Student: The target is a DUF1659 domain-containing protein from Bacillaceae: MAQTILIDRQLRLVYDLGLNKEGKQVFKSKTYSNVKPAADSDQLMAAALILSGLQQYPLFAAERLDVNEIQN

The starting antibody Fv is: VH: QVQLVQSGAEMKKPGSSVKVSCKASGGTLTYYLVDWVRQAPGQGLEWMGGIFALLDETKYAEKFQGRLTITADRATNTAYMELSSLRFEDTAIYYCARGLDDREAERIPGYWGQGTLVTVSS VL: DIVMTQSPLSLPVTPGEPASISCRSNQSLLYNNRLNFLNWYLQRPGQSPQVLIYFASNRAPGVPDRFSGSGSGTDFTLKISRVEAEDVGVYYCMQNLRAPYTFGPGTKVDIK

Computed backbone of the complex, before any changes:
Amino acid sequence: MAQTILIDRQLRLVYDLGLNKEGKQVFKSKTYSNVKPAADSDQLMAAALILSGLQQYPLFAAERLDVNEIQN
Amino acid sequence: QVQLVQSGAEMKKPGSSVKVSCKASGGTLTYYLVDWVRQAPGQGLEWMGGIFALLDETKYAEKFQGRLTITADRATNTAYMELSSLRFEDTAIYYCARGLDDREAERIPGYWGQGTLVTVSS
Amino acid sequence: DIVMTQSPLSLPVTPGEPASISCRSNQSLLYNNRLNFLNWYLQRPGQSPQVLIYFASNRAPGVPDRFSGSGSGTDFTLKISRVEAEDVGVYYCMQNLRAPYTFGPGTKVDIK
């Protein structure tokens, strides 16, 4: 019987750096691995709010990336 | 109820360093922002920087960049600040503060230490 | 940097009467169209700052209901419905939307 096993959960924060001198939108991202096994959405949002508050740029997106292994 | 207890007052010479501790009881520092804020005599409040101990993420106000280091020890539930190359104008009361317990408020400074007076004089 | 201002800077009060303190920022403090990262603190003489209000309008635990906060974006108000003698001290607004976090200059509330 095949199963999916969560082996890593990552939080990726994307910041809006505004327009460059050519008028194009620029983004910067930072990814944090191993934030918390089995962390729920509330826990991830709490971390995202803390981390984004330490930046000078506005937060554009907070993304959860799950890495799963398929096993028998 | 969370309580933050800071280390005692310090008398320092210009050019030296000071390390102030901030120990929490009744709750962990790990999942919250811990900020350091100072207040010079007769002046307002000035944010110096903060740490998210879970991920060792720090931010410093630009004027302290290069001489301020903020750390946390999760095992002892203690945050620290170290300010080097002290000047006369660094004479101030230094506070630590931890975020609130309420949802989404983990970075809002809510529980404050009693303050640590650092006096820089010749 | 986000600059915070307060008005008035000094507020003499009579116990039992209402008081109002204004705070303004040069940038919006509204996050995701719902959370204002604007907080109010009271620092009584010789004491640490005490959080009164967070997210512009939420009273912190243990804070009496005579304190209320309102406003959004760039303009915020702290109100005390009936001032008591223990309300003397300096009131600071603070933004923590983005680092560096900044405080207003303070409003000194004192008994006439």

How does it sit on the target?

Tutor: Every structure and outcome here is computed, not measured. Numbering is sequential along each chain; binder residues carry VH or VL, and bare ones belong to the target. The Fv covers a largely hydrophobic helix, with CDR-H3 along D42, A46, L49 and I50, and CDR-H1 and CDR-H2 against I50, L51 and L54. CDR-H2 also reaches the strand residues K30 and Y32. CDR-L1 touches L49, while CDR-L3 meets the helix end at G53 and the loop beyond. This design is our first parent, the best so far, on which mutations are made.

Student: VH L55, in CDR-H2, rests on Y32 and L51. Would VH L55F be predicted to bind better or worse than the parent?

Tutor: Better, and it becomes the parent. The phenylalanine keeps both partners, and its broad ring probably covers more of the surface between strand and helix.

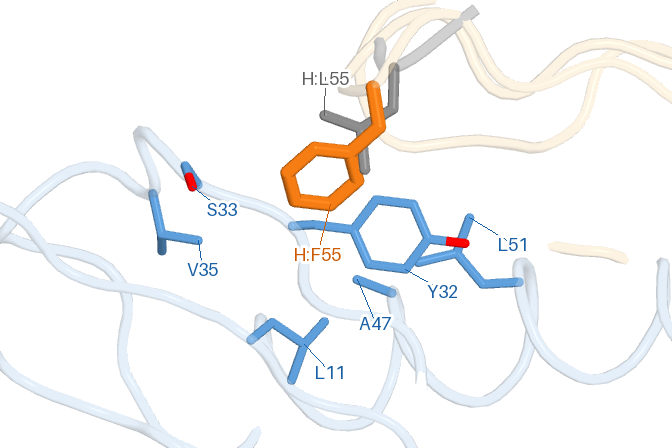
VH L55F near target Y32, V35 and L51, with the old side chain gray, the new one orange and target residues blue. Dashes in these pictures mark polar contacts in a single prediction; a bond that most other predictions lack is treated as absent in the text.

Student: Next come VH L33A, F55L, E57F and R107I together. VH L33 touches I50 and L54, VH F55 and E57 share Y32 and L51, and VH E57 pairs with K30. VH R107 lies on L49 and I50, hydrogen-bonding to the L49 backbone. Is this predicted to strengthen or weaken binding?

Tutor: To weaken it greatly, leaving no reliable pose. The design gives up hydrophobic bulk, a salt bridge and a hydrogen bond at once, so no single mutation can be blamed.

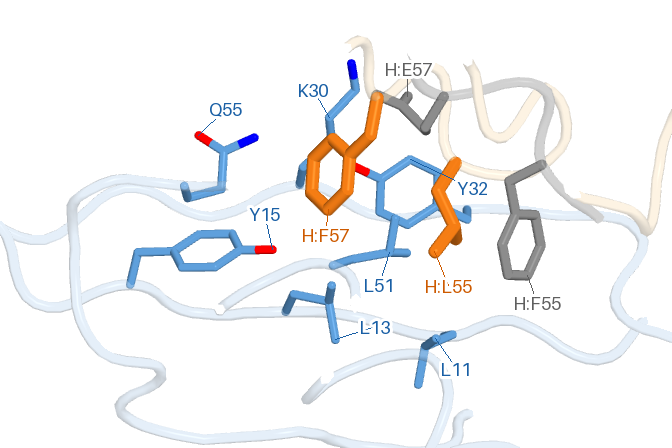
VH E57F and F55L beside target K30, Y32 and L51.

Student: VH F52, in CDR-H2, sits against A47, I50 and L51. Is predicted binding preserved with VH F52W?

Tutor: No, it falls sharply, and the Fv has no dependable placement. Tryptophan is probably too bulky for this spot against the helix.

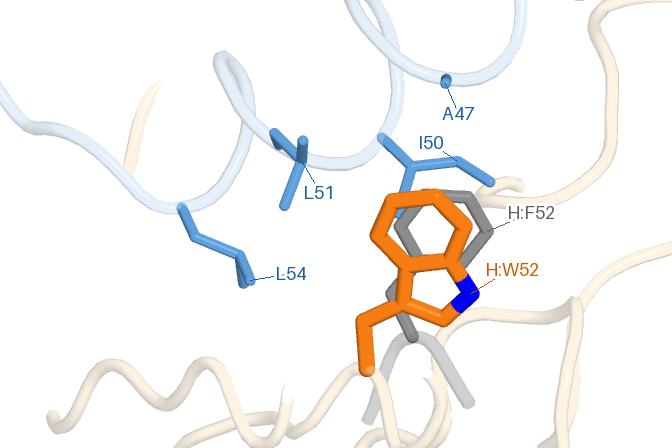
VH F52W with target A47, I50, L51 and L54.

Student: Does VH R107V, at the CDR-H3 arginine that meets L49 and I50, help or hurt the prediction?

Tutor: It hurts badly. Valine still touches I50, but the packing and hydrogen bond with L49 disappear, and VH E106 loses I50. Arginine seems to supply both reach and a polar tip for the backbone, and valine has neither.

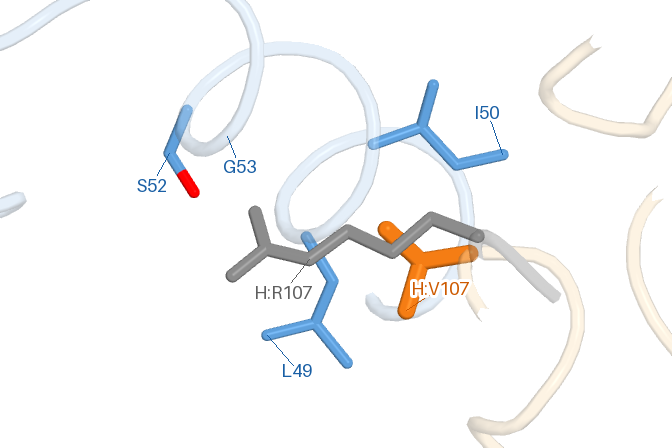
VH R107V with target L49, I50, S52 and G53.

Student: How should VH L33F with F55Y rank against the parent in predicted binding? The first position contacts I50 and L54, the second Y32 and L51.

Tutor: About level, so the parent stays. Both rings keep those contacts. The two sites apparently accept these aromatics, although a gain at one could mask a loss at the other.

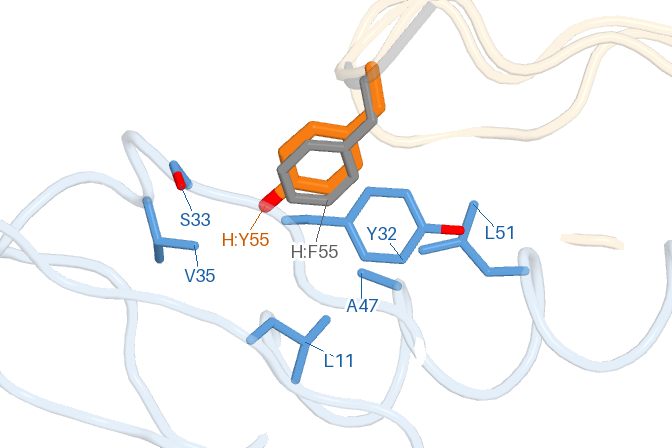
VH F55Y near target Y32, V35 and L51.

Student: Consider VH Y31S, Y32S and F52I with VL R98Y. Both CDR-H1 tyrosines graze I50, and VH Y31 also brushes K36. VH F52 meets A47, I50 and L51, and VL R98 rests on Q56. Would predicted binding be better or worse?

Tutor: Far worse, with no trustworthy pose. Stripping away three aromatics near I50 may undermine the fit, but the VL mutation could contribute too.

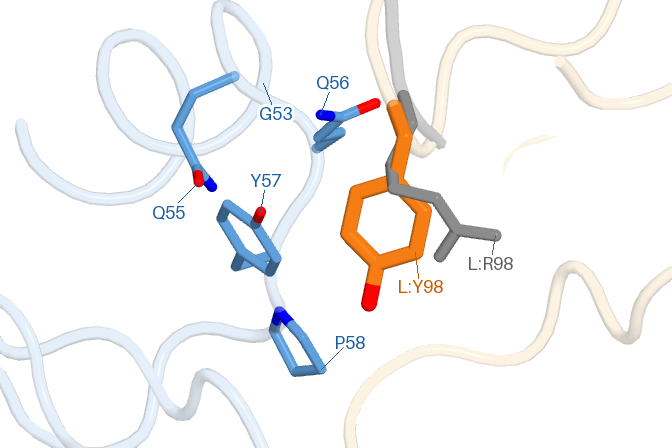
VL R98Y near target Q55, Q56 and Y57.

Student: Now VH F52L, at that same helix contact, comes with VL Y101F. The CDR-L3 tyrosine lies on G53 and hydrogen-bonds to its backbone. Is the pair predicted to strengthen or weaken binding?

Tutor: To strengthen it, giving a new parent. VH L52 keeps A47, I50 and L51, while VL F101 gives up the hydrogen bond but covers L54 as well as G53. Elsewhere, VH F55 gains L11 and VL F37 gains L49. The Fv may settle more snugly, though neither mutation can take the credit alone.

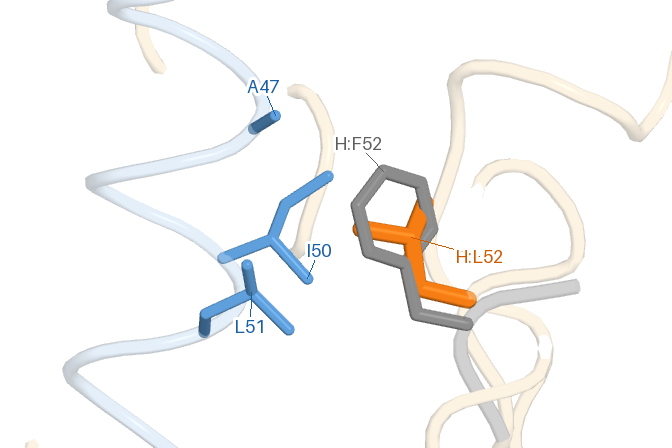
VH F52L against target A47, I50 and L51.

Student: VH E106, in CDR-H3, lies over A46 and I50. Is predicted binding preserved with VH E106Q?

Tutor: Preserved and improved, so it is carried forward. Glutamine touches only I50, and VH L52 loses A47 and VH E104 loses L49. However, VH R103 gains a salt bridge to D40 and packing on D42 and Q43. Removing a negative charge plausibly suits a hydrophobic patch with acidic neighbors.

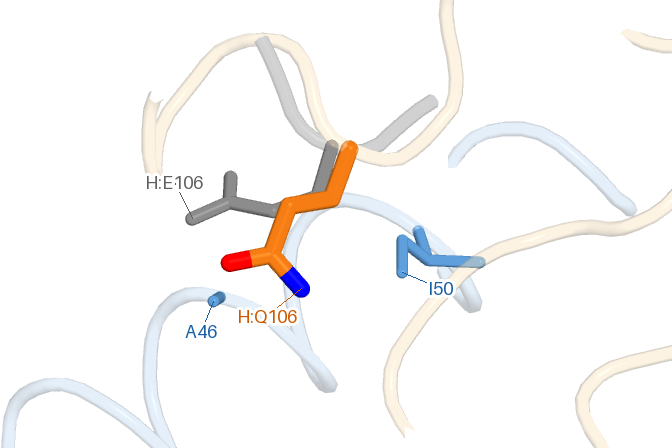
VH E106Q beside target A46 and I50.

Student: Take VH Y31R, L33P, E104D and Q106D. VH Y31 skims I50, VH L33 contacts I50 and L54, VH E104 skims L49, and VH Q106 rests on I50. Do they help or hurt predicted binding?

Tutor: They hurt severely, and no convincing pose emerges. Proline could distort CDR-H1, and aspartate returns a charge beside I50, but these possibilities can't be separated.

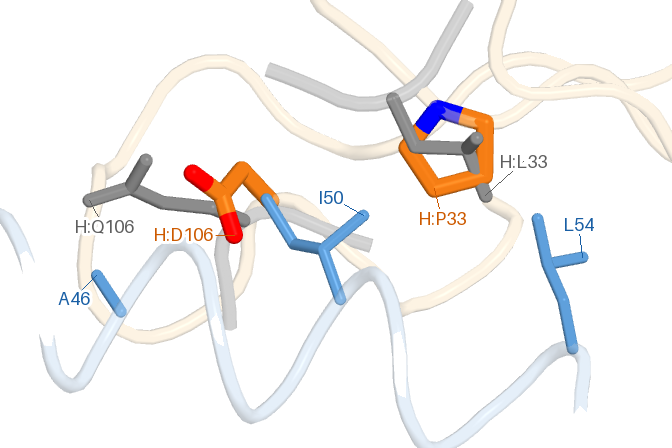
VH L33P and Q106D with target A46, I50 and L54.

Student: Where would the predictions rank VH Y31N, given that the tyrosine only brushes I50?

Tutor: Level with the parent, which stays. Asparagine makes the same glancing contact, suggesting that the ring adds little at this edge.

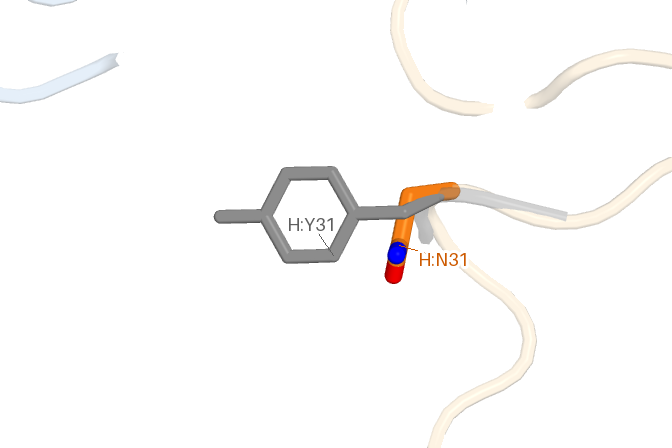
VH Y31N, with no target residue near enough to be drawn.

Student: VL F101 covers G53 and L54. Would VL F101S be expected to bind better or worse?

Tutor: Worse. Serine makes no lasting contact with the target. Glycine leaves the helix surface open to a flat ring, and serine is probably too short to reach it.

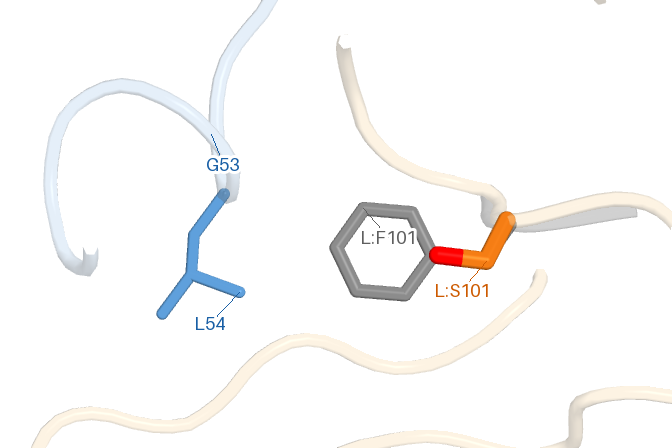
VL F101S with target G53 and L54.

Student: Is VH L33I, at the CDR-H1 contact with I50 and L54, predicted to strengthen or weaken binding?

Tutor: To weaken it drastically, with no reliable pose. Isoleucine is as large and hydrophobic as leucine, but it branches right beside the backbone. Leucine and the phenylalanine tolerated earlier both branch farther out, so shape is the likely issue.

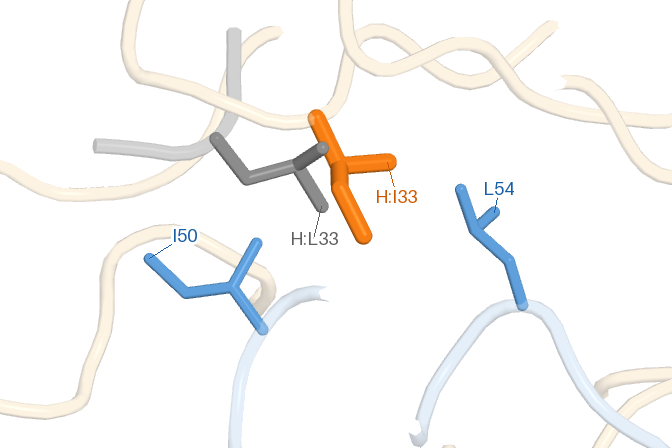
VH L33I beside target I50 and L54.

Student: What about VH L33R, again facing I50 and L54, with VL Y31H, where the CDR-L1 tyrosine leans on L49? Is predicted binding preserved?

Tutor: No, it is greatly reduced, and the placement is uncertain. Burying a charge between two hydrophobic residues is a plausible cause, though the histidine's share is unknown.

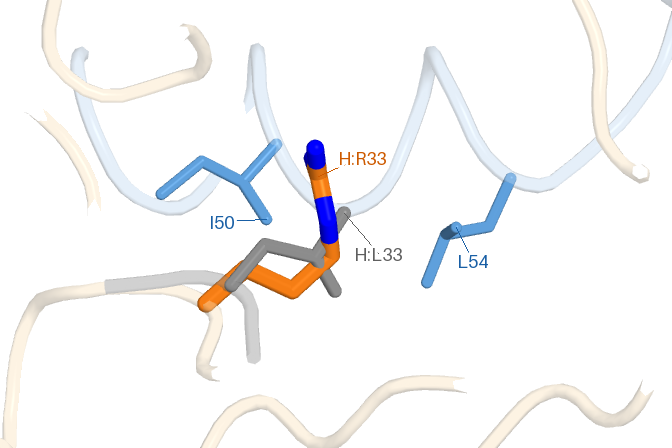
VH L33R with target I50 and L54.

Student: VH R103, in CDR-H3, pairs with D40 and lies along D42, Q43 and A46. Does VH R103Y help or hurt in the predictions?

Tutor: Neither, and the parent stays. Tyrosine loses the salt bridge but keeps the other contacts. That charge pair may be worth little, or the ring's packing may compensate.

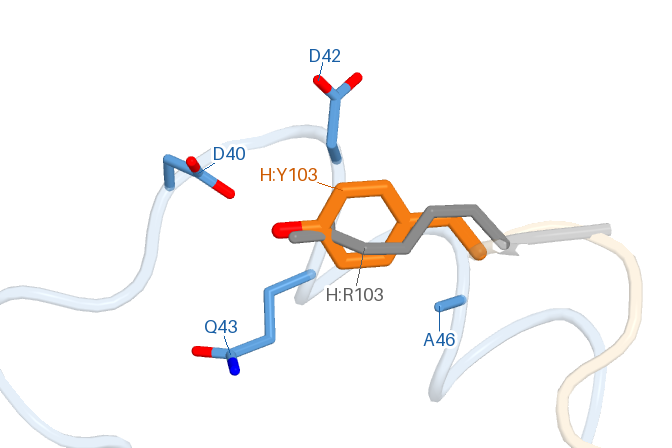
VH R103Y near target D40, D42, Q43 and A46.

Student: Here are VH Y31W, Y32L and E57D with VL A99V. The two tyrosines graze I50, and VH E57 pairs with K30 while touching Y32 and L51. VL A99 rests on L54 and shares a backbone hydrogen bond with G53. What is the predicted ranking?

Tutor: Far below the parent. VH W31 reaches A39 and Q43, VH L32 still grazes I50, and VH D57 keeps K30 and L51 while hydrogen-bonding to Y32. But VL V99, though still on L54, loses the backbone bond. VH F55 also loses L11, VH R103 loses A46 and VL F101 loses L54. The new contacts apparently cannot offset a disturbed fit, whichever mutation causes it.

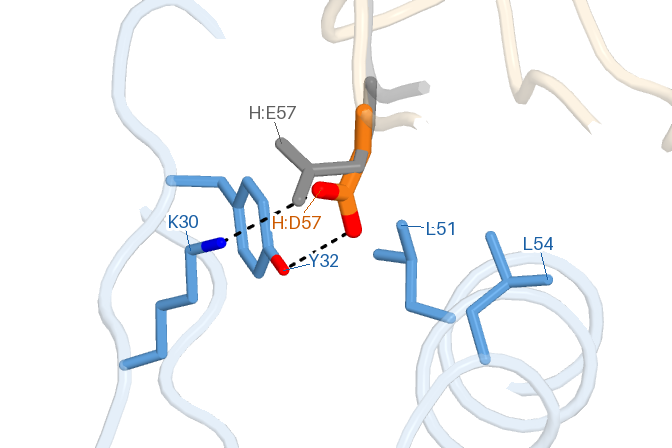
VH E57D with target K30, Y32, L51 and L54.

Student: Suppose VH Y31N and R103Y are combined with VL Y31V and F37W. VH Y31 brushes I50, VH R103 meets D40, D42, Q43 and A46, and both CDR-L1 aromatics touch L49. Better or worse predicted binding?

Tutor: Better, and all four enter the parent. VH N31 still brushes I50, VH Y103 lies on D42 and M45, and neither new VL residue holds a steady target contact. Meanwhile VH E104 gains L49, VH Q106 gains A46 and VH R107 gains G53, so CDR-H3 may be seating better. Each VH mutation is neutral alone, which points to the VL pair or the combination, but the contacts don't settle the cause.

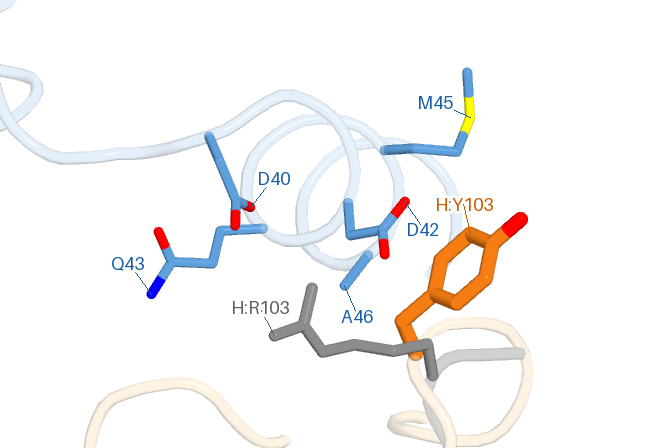
VH R103Y with target D42, Q43, M45 and A46.

Student: VH Q106 now rests on A46 and I50. Is VH Q106G predicted to strengthen or weaken binding?

Tutor: Neither; it stays about the same, and glutamine is kept. Glycine only grazes I50, so the earlier gain here probably owes more to losing the charge than to glutamine's packing.

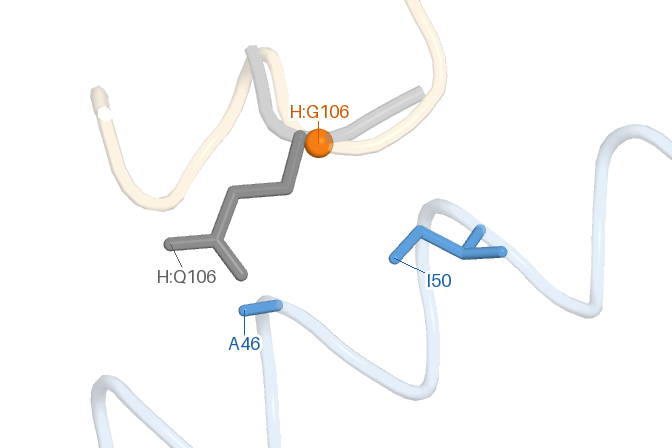
VH Q106G beside target A46 and I50.

Student: Which design is best overall?

Tutor: The one carrying VH Y31N, F52L, L55F, R103Y and E106Q with VL Y31V, F37W and Y101F. It is predicted to bind far better than the start, with a confidently modelled interface.

Its sequence is: VH: QVQLVQSGAEMKKPGSSVKVSCKASGGTLTNYLVDWVRQAPGQGLEWMGGILALFDETKYAEKFQGRLTITADRATNTAYMELSSLRFEDTAIYYCARGLDDYEAQRIPGYWGQGTLVTVSS VL: DIVMTQSPLSLPVTPGEPASISCRSNQSLLVNNRLNWLNWYLQRPGQSPQVLIYFASNRAPGVPDRFSGSGSGTDFTLKISRVEAEDVGVYYCMQNLRAPFTFGPGTKVDIK

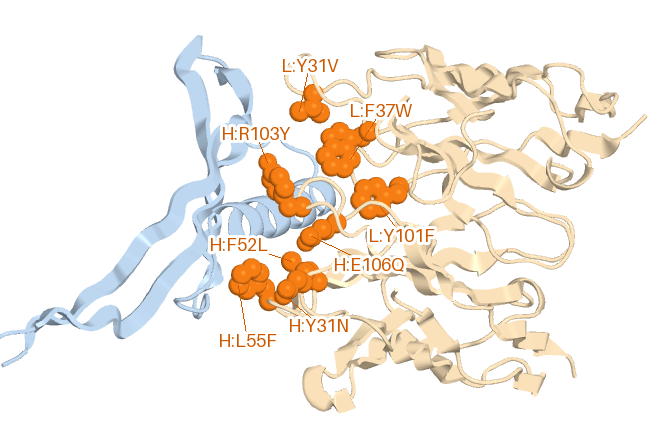
The whole final complex, with the target pale blue, the binder pale orange and side chains that differ from the start as orange spheres.

Student: So what does this target want from a binder?

Tutor: The predictions favor well-shaped hydrophobic cover for I50, L51 and L54: leucine at VH 33 and VH 52, and an aromatic at VH 55, where phenylalanine also reaches L11, Y32 and V35. They favor a ring at VL 101 over G53 and L54, arginine at VH 107 to bond with the L49 backbone, and an uncharged residue at VH 106. The best design also keeps the salt bridge from VH E57 to K30 and the backbone bond from VL A99 to G53, though neither is tested alone. VH 31 accepts asparagine, and VH 103 takes arginine or tyrosine.

The predictions argue against isoleucine at VH 33, tryptophan at VH 52, valine at VH 107 and serine at VL 101. Along this helix, hydrophobicity alone seems insufficient, and a side chain also needs the shape and reach to fit.